The binder covered a patch of mixed character on its target, a ferrous iron transporter FeoA-like domain-containing protein from Erysipelotrichaceae. Nonpolar side chains from the target's N-terminus lay alongside the lysines and arginines of nearby loops and a helix, and the site extended onto a strand near the C-terminus. All structures and binding effects described here were computed predictions, and none was measured.

Target sequence: MPLIFVKPLENCVITKIRGQDKDLKHLRSLGLIERTPVRVLQSCRRNMIIEIRSSRLALDSRLAKRIEVELTD

The starting design, a minibinder of 75 residues with three helices: SMRLEKIREIVRQVLKRLKKADPSYDVEFDEDEAEEFLEYFKDFVEKDKSKHPYHRKFKKALEKALEEAEEEVLN

Co-folded model of the target and the binder:
């Protein structure tokens, strides 16, 4: 499921990152890699705030659509 | 090109149908990325095997939206 469609307060795990090598390298440098737990804190049409490794990260929708997740309980 | 414009219209219709199914699916996309977005949607519908209820709900809504959007644009 694309991260961009995940509702606030949901927990998920990154399963895949799509895109060109530049975008993949950038996302990986932010700690957004496969098997990383993520919690969505806020979401709107253009961006979202996520929690990763107890830190908060702002993502625009362009980057969030490239991150595929599996929702967890 | 004519093909690219049809792809953009398909994506517009998919997003419109998703938003109608659940307002939380309302997202902004760049039309210059429409082909990538469409490919991503089709790949997800084909390959996603999650049994999580939210995954299944989204997958069903997306699959229906894709089918109806392509029928409307390509017919």
């Amino acid at each position: 499921m694309p991260l961009i469609f995940v509702k606030p307060l949901e927990n998920c795990v990154i399963t895949k990152i799509r895109g060109q090598d530049k975008d993949l390298k950038h996302l990986r440098s932010l700690g957004l890699i496969e098997r990383t737990p993520v919690r969505v804190l806020q979401s709107c049409r253009r961006n979202m705030i996520i929690e990763i490794r107890s830190s908060r990260l702002a993502l625009d929708s362009r980057l969030a659509k490239r991150i595929e997740v599996e929702l967890t309980d | 090109s004519m093909r690219l414009e049809k792809i953009r219209e398909i994506v517009r219709q998919v997003l419109k149908r998703l938003k109608k199914a659940d307002p939380s699916y309302d997202v902004e996309f760049d039309e210059d990325e429409a082909e990538e977005f469409l490919e991503y949607f089709k790949d997800f519908v084909e390959k996603d095997k999650s049994k999580h209820p939210y995954h299944r709900k989204f997958k069903k809504a997306l699959e229906k939206a894709l089918e109806e959007a392509e029928e409307e644009v390509l017919n």

Each candidate was compared with the parent, meaning the best design up to that point, and a mutation was carried forward only if its candidate became the new parent.

The first candidate changed D to L at position 26, in the loop after the binder's first helix, where the aspartate had lain against target R45 and formed a salt bridge with it. The mutation was predicted to impair binding. The candidate could not be placed reliably on the target, so its contacts were unknown, but leucine had no charge with which to keep the bridge.

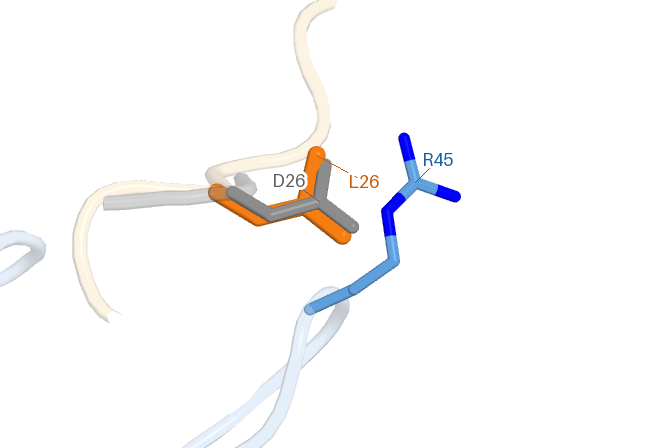
D to L at position 26 near target R45, with the candidate laid onto the parent's pose, the old side chain in gray, the new one in orange and the target in blue. The close-ups each come from a single predicted structure, whose polar contacts are dashed; the text counts only contacts that most of the models share.

In the binder's third helix, F58 rested on target M1, P2 and F5. Changing F to Y at position 58 was predicted to destabilize the complex. No trustworthy arrangement of the two chains emerged. One possible cost was the added hydroxyl, since a polar group is hard to bury among nonpolar side chains.

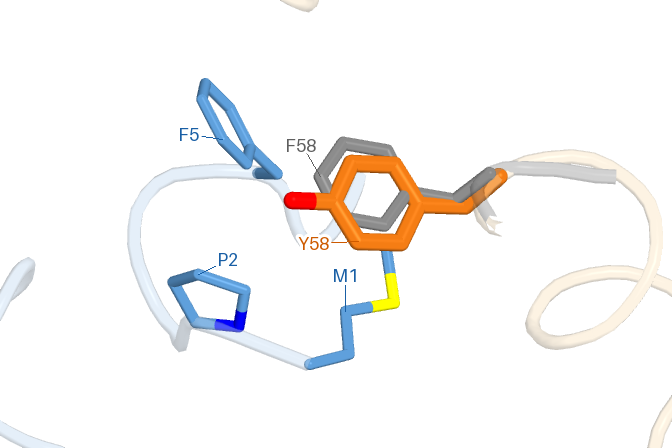
F to Y at position 58, with target M1, P2 and F5.

D to N at position 26 replaced the loop's salt bridge partner for target R45 with an amide of nearly the same shape. Predicted binding was impaired, and the pose was again uncertain. Since asparagine kept the size and polarity of aspartate, the missing negative charge was the likely cause.

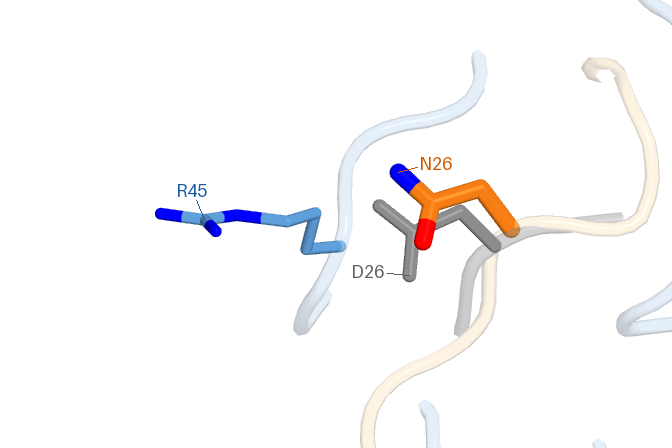
D to N at position 26, beside target R45.

The next mutation was Y to I at position 40, in the second helix, where the tyrosine had touched target P2, R18 and E68. It was predicted to stabilize the complex greatly, and this candidate became the parent. Isoleucine met target P2, R18 and K65. Elsewhere, binder L15 and F37 gained contact with target F5, and binder E36 with target R66, while binder F58 lost target P2. The smaller side chain may have let the binder settle more closely around target F5.

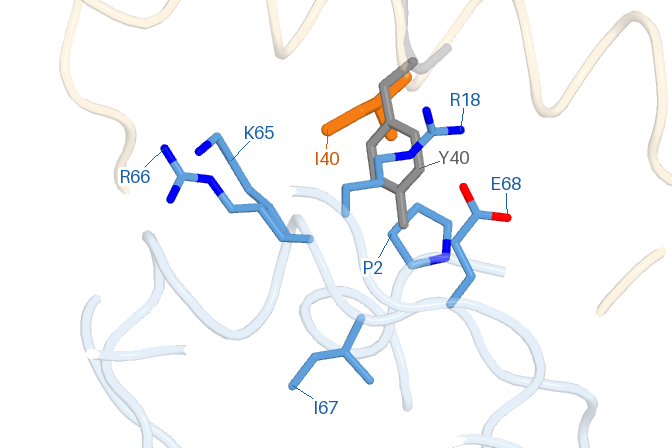
Y to I at position 40, among target P2, R18, K65, R66, I67 and E68.

In this parent, binder F58 lay against target M1 and F5, and F to W at position 58 enlarged its ring system. The prediction was a large impairment of binding. Tryptophan touched only target M1, and binder L15, S24 and V27 lost their respective contacts with target F5, K7 and I4. The extra bulk probably pried the binder off the nonpolar patch, at a cost that new polar bonds to target R45 did not repay.

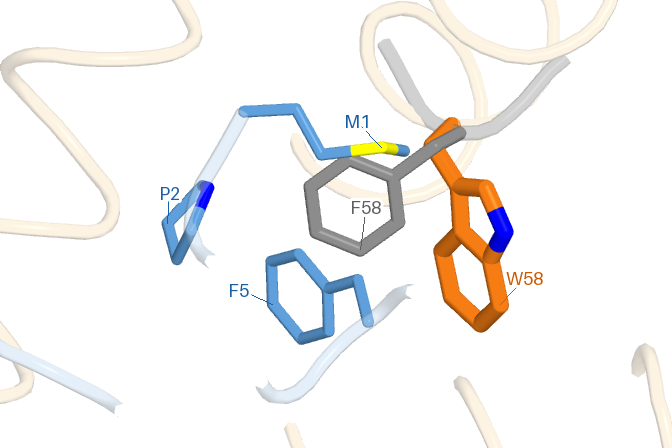
F to W at position 58, with target M1, P2 and F5.

Binder S50, in the loop before the third helix, only grazed target E70. S to H at position 50 was predicted to destabilize the complex severely. Histidine did reach E70, and binder D43 gained a salt bridge to target K16, but binder E33 lost its bridge to target R66, and binder F37 and Y54 parted from target F5 and E10. Making room for the ring may have shifted the wider interface.

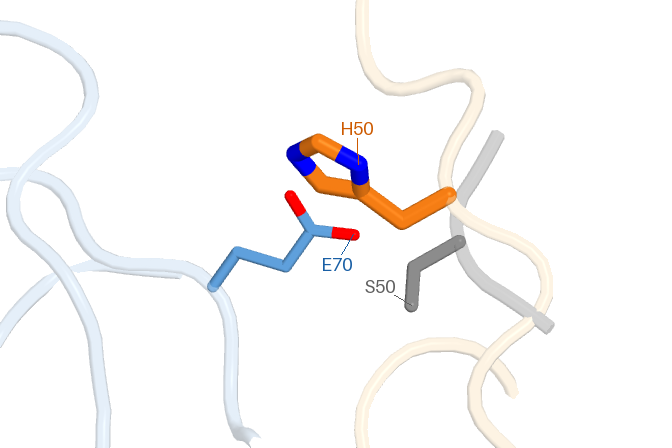
S to H at position 50, next to target E70.

E to A at position 36 shortened a residue of the second helix that had formed salt bridges with target K65 and R66. This was predicted to impair binding. Alanine hardly reached K65, and binder F37 lost contact with target F5. The basic face of the target's helix apparently favored an acidic partner here.

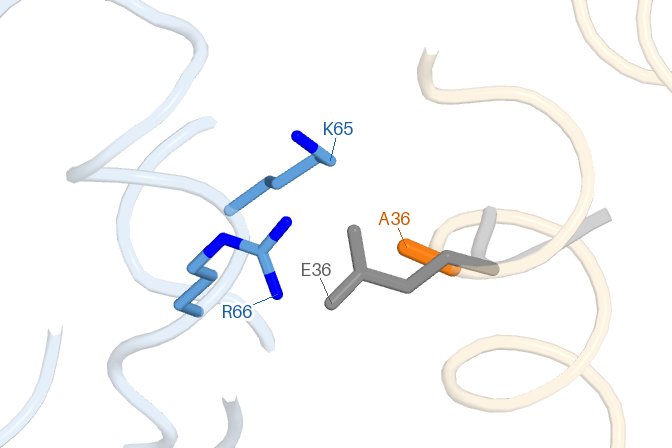
E to A at position 36, opposite target K65 and R66.

Another candidate carried Y to R at position 54, in the third helix, where the tyrosine had leaned on target E10 and L71. It was predicted to improve binding and became the parent, with I40 retained. Arginine touched target M1, K7 and L71, formed a salt bridge with E10 and donated a hydrogen bond to the backbone of F5. These polar bonds seemed to outweigh the repulsion from the nearby target K7.

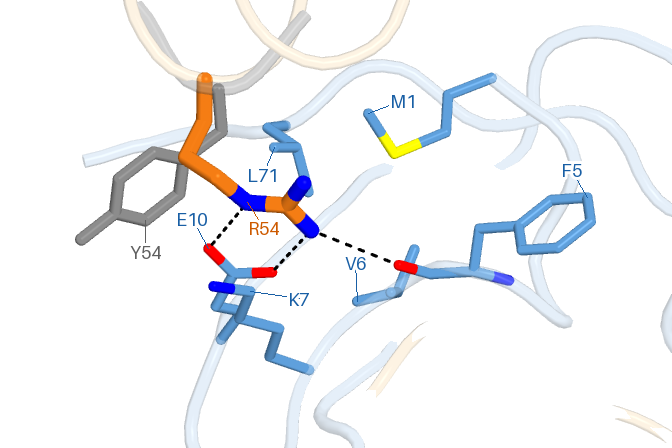
Y to R at position 54, with target M1, F5, V6, K7, E10 and L71.

Farther along that helix, E to A at position 71 replaced a glutamate with no lasting target contact. Predicted binding was essentially unchanged, and the parent stayed. Alanine made no steady contact either, as expected for a position away from the interface.

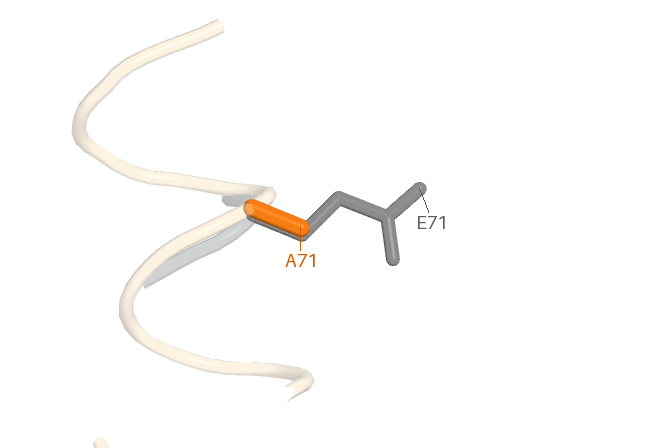
E to A at position 71, with no target residue close enough to be drawn.

F to L at position 58 exchanged the ring on target M1 and F5 for an aliphatic side chain. The complex was predicted to be about as stable as before. Leucine kept both contacts, and although binder L15 and F37 lost target F5, binder F44 gained target P2 and binder E36 packed against target K65. An aromatic ring therefore appeared dispensable at this position.

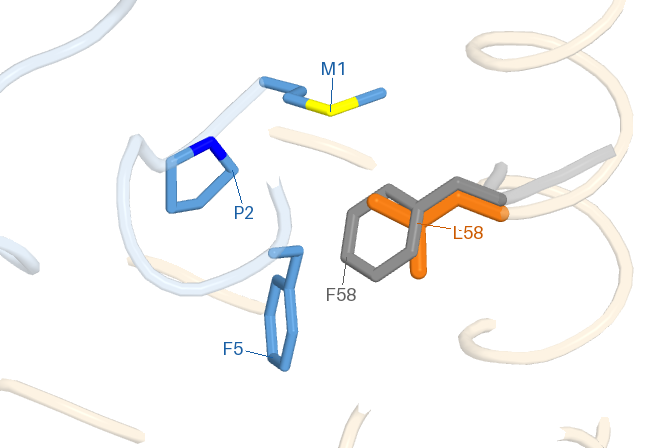
F to L at position 58, with target M1, P2 and F5.

With Y in place of D at position 26, an aromatic ring replaced the acid that had paired with target R45. A less stable complex was predicted. Tyrosine still lay against R45 but could not form the salt bridge, and a new bridge from binder E28 to R45 apparently did not compensate. Together with leucine and asparagine, this pointed to a need for negative charge at position 26 itself.

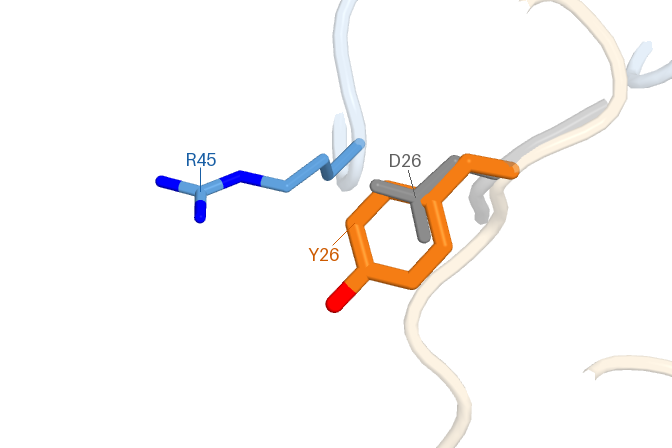
D to Y at position 26, beside target R45.

Binder H55, in the third helix, touched target M1, E70 and L71 and formed a hydrogen bond with the backbone of L71. H to Q at position 55 was predicted to stabilize the complex, so it joined I40 and R54 in the new parent. Glutamine made the same contacts, while binder S50 and H52 gained packing on target E70 and T72. Its flexible amide may have held the hydrogen bond while letting the neighboring loop draw closer.

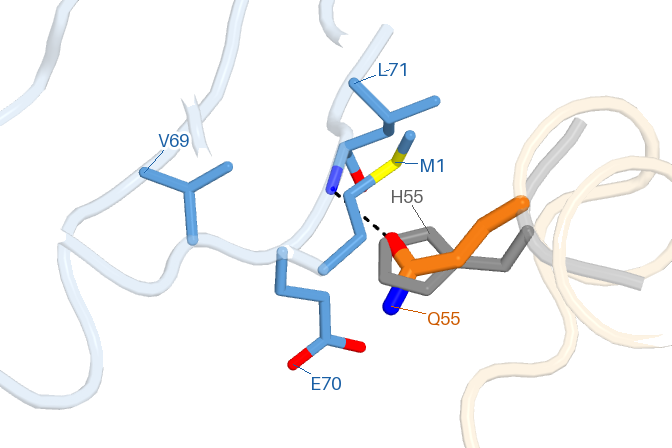
H to Q at position 55, with target M1, V69, E70 and L71.

E to D at position 33 shortened a loop residue that had touched target R62 and K65 and bridged to K65 and R66. Little change in binding was predicted. Aspartate kept only the contact and salt bridge with K65, which perhaps sufficed because binder E36 also paired with target R66.

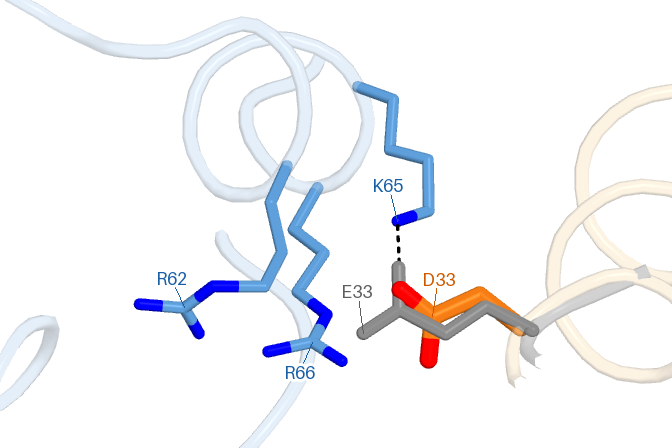
E to D at position 33, near target R62, K65 and R66.

In the second helix, F to R at position 44 put a charge where a ring had rested on target M1. The predicted effect was roughly neutral. Arginine instead touched target P2 and formed a salt bridge with E68, but it also came near the positive R18, and binder S50 lost target E70. The gains and losses plausibly canceled.

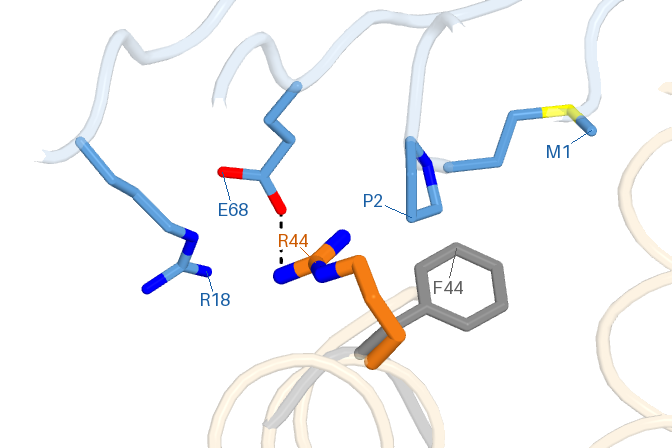
F to R at position 44, with target M1, P2, R18 and E68.

Binder F37, in the same helix, touched both target F5 and K65. F to E at position 37 left predicted stability about the same. Glutamate gave up F5 and formed a salt bridge with K65, while the backbone of binder E28 switched its hydrogen bond from target S61 to K65. At this border between nonpolar and basic surfaces, an ion pair seemed able to replace nonpolar packing.

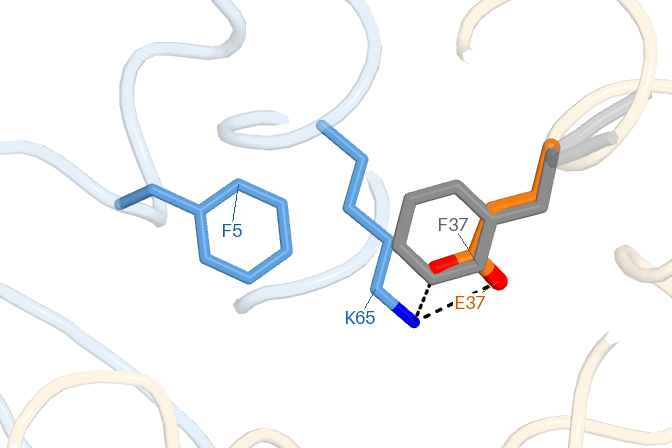
F to E at position 37, with target F5 and K65.

F to I at position 58 placed a beta-branched side chain where the ring had met target M1 and F5. Binding was predicted to be impaired. Isoleucine touched both residues, yet binder L15 lost target F5 and binder V27 lost target I4 and F5. Since its isomer leucine had been tolerated, the likely problem was shape, with branching close to the helix backbone altering how the binder sat.

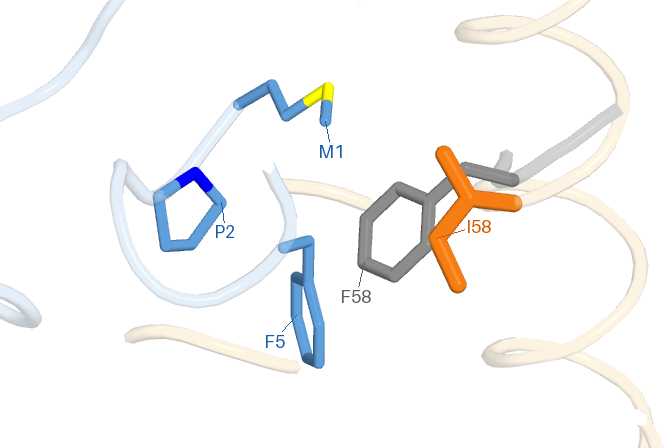
F to I at position 58, with target M1, P2 and F5.

Q to M at position 55 replaced the glutamine that touched target M1, E70 and L71 and bonded to the L71 backbone. This mutation was predicted to destabilize the complex. Methionine preserved the packing but not the hydrogen bond, and binder S50 and H52 lost their packing on target E70 and T72. Histidine and glutamine had both made that bond, which suggested that filling the space was not enough.

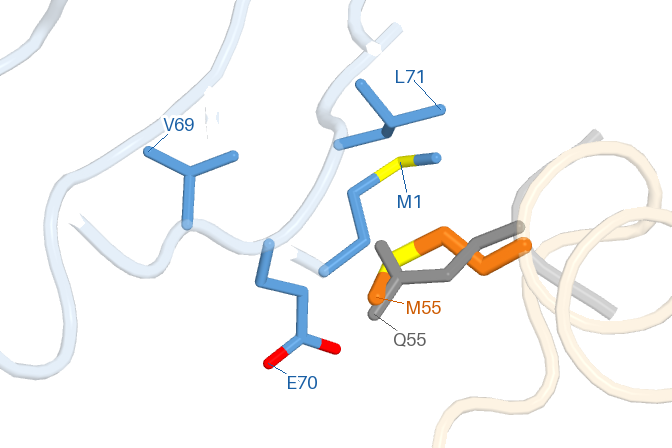
Q to M at position 55, with target M1, V69, E70 and L71.

F to D at position 37 set a short acid in place of the ring that touched target F5 and K65. No appreciable change in binding was predicted. Aspartate bridged to K65 while binder E36 lost its own bridge to that lysine. Binder L15 left target F5, but binder F29 came onto target I4 and F5, possibly making up for the missing ring.

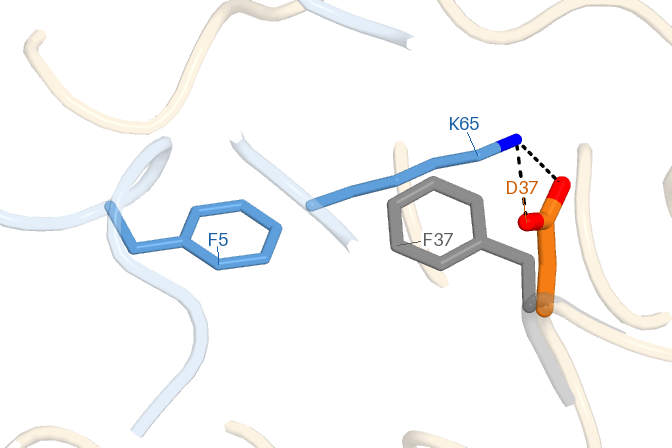
F to D at position 37, with target F5 and K65.

In the first helix, Q to E at position 13 added a charge at a residue without any persistent target contact. The predicted stability of the complex stayed about level. Glutamate also made no steady contact, which probably explained why the charge mattered so little.

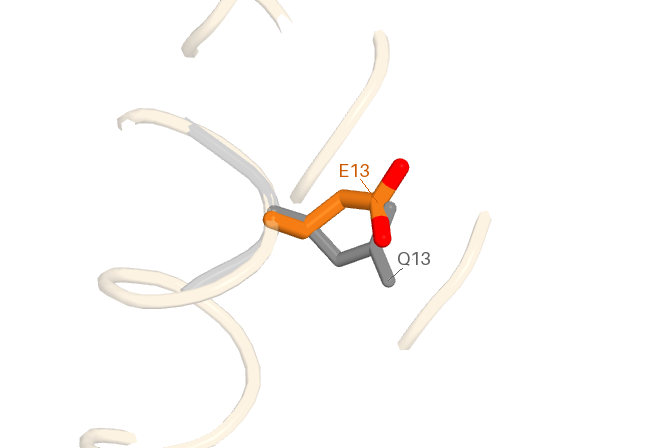
Q to E at position 13, with no target residue near enough to be drawn.

The best design of the series combined Y to I at position 40, Y to R at position 54 and H to Q at position 55. It was predicted to bind far better than the starting design, and its interface was modelled with confidence.

Its sequence: SMRLEKIREIVRQVLKRLKKADPSYDVEFDEDEAEEFLEIFKDFVEKDKSKHPRQRKFKKALEKALEEAEEEVLN

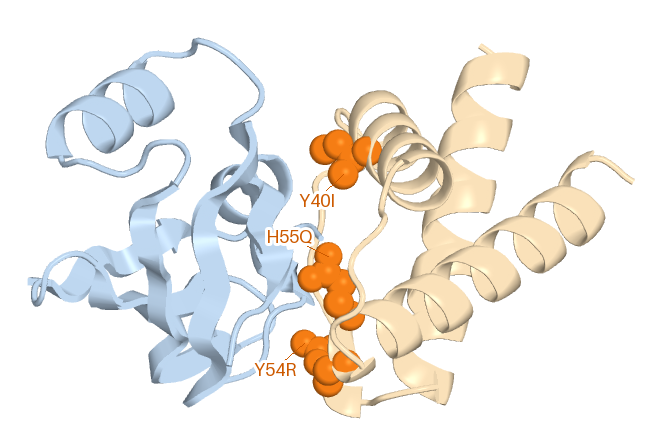
The whole final complex, with the target in pale blue, the binder in pale orange and the side chains that differ from the start as orange spheres.

Taken together, the predictions favored a binder that fitted nonpolar side chains closely around the target's N-terminus. Binder L15, L18, Y25, V27, F37, F41 and F58 surrounded target F5, while binder F44 and F58 covered target M1. Position 58 was selective, accepting phenylalanine or leucine but faring worse with tyrosine, isoleucine and especially tryptophan. At position 40, the compact isoleucine was strongly preferred to tyrosine.

Around that core, the predictions favored acids opposite the target's basic residues, most clearly binder D26 against target R45 and binder E36 against target K65 and R66. In the third helix they favored polar side chains that reached the target's backbone: arginine at position 54, which also paired with target E10, and glutamine at position 55. There was latitude for a shorter acid at position 33, either acid at 37 and arginine at 44, and for the changes away from the interface at 13 and 71. The changes to avoid, as modelled, were removing the charge at 26 or 36, giving up the hydrogen bond at 55, and adding bulk at 50 or 58.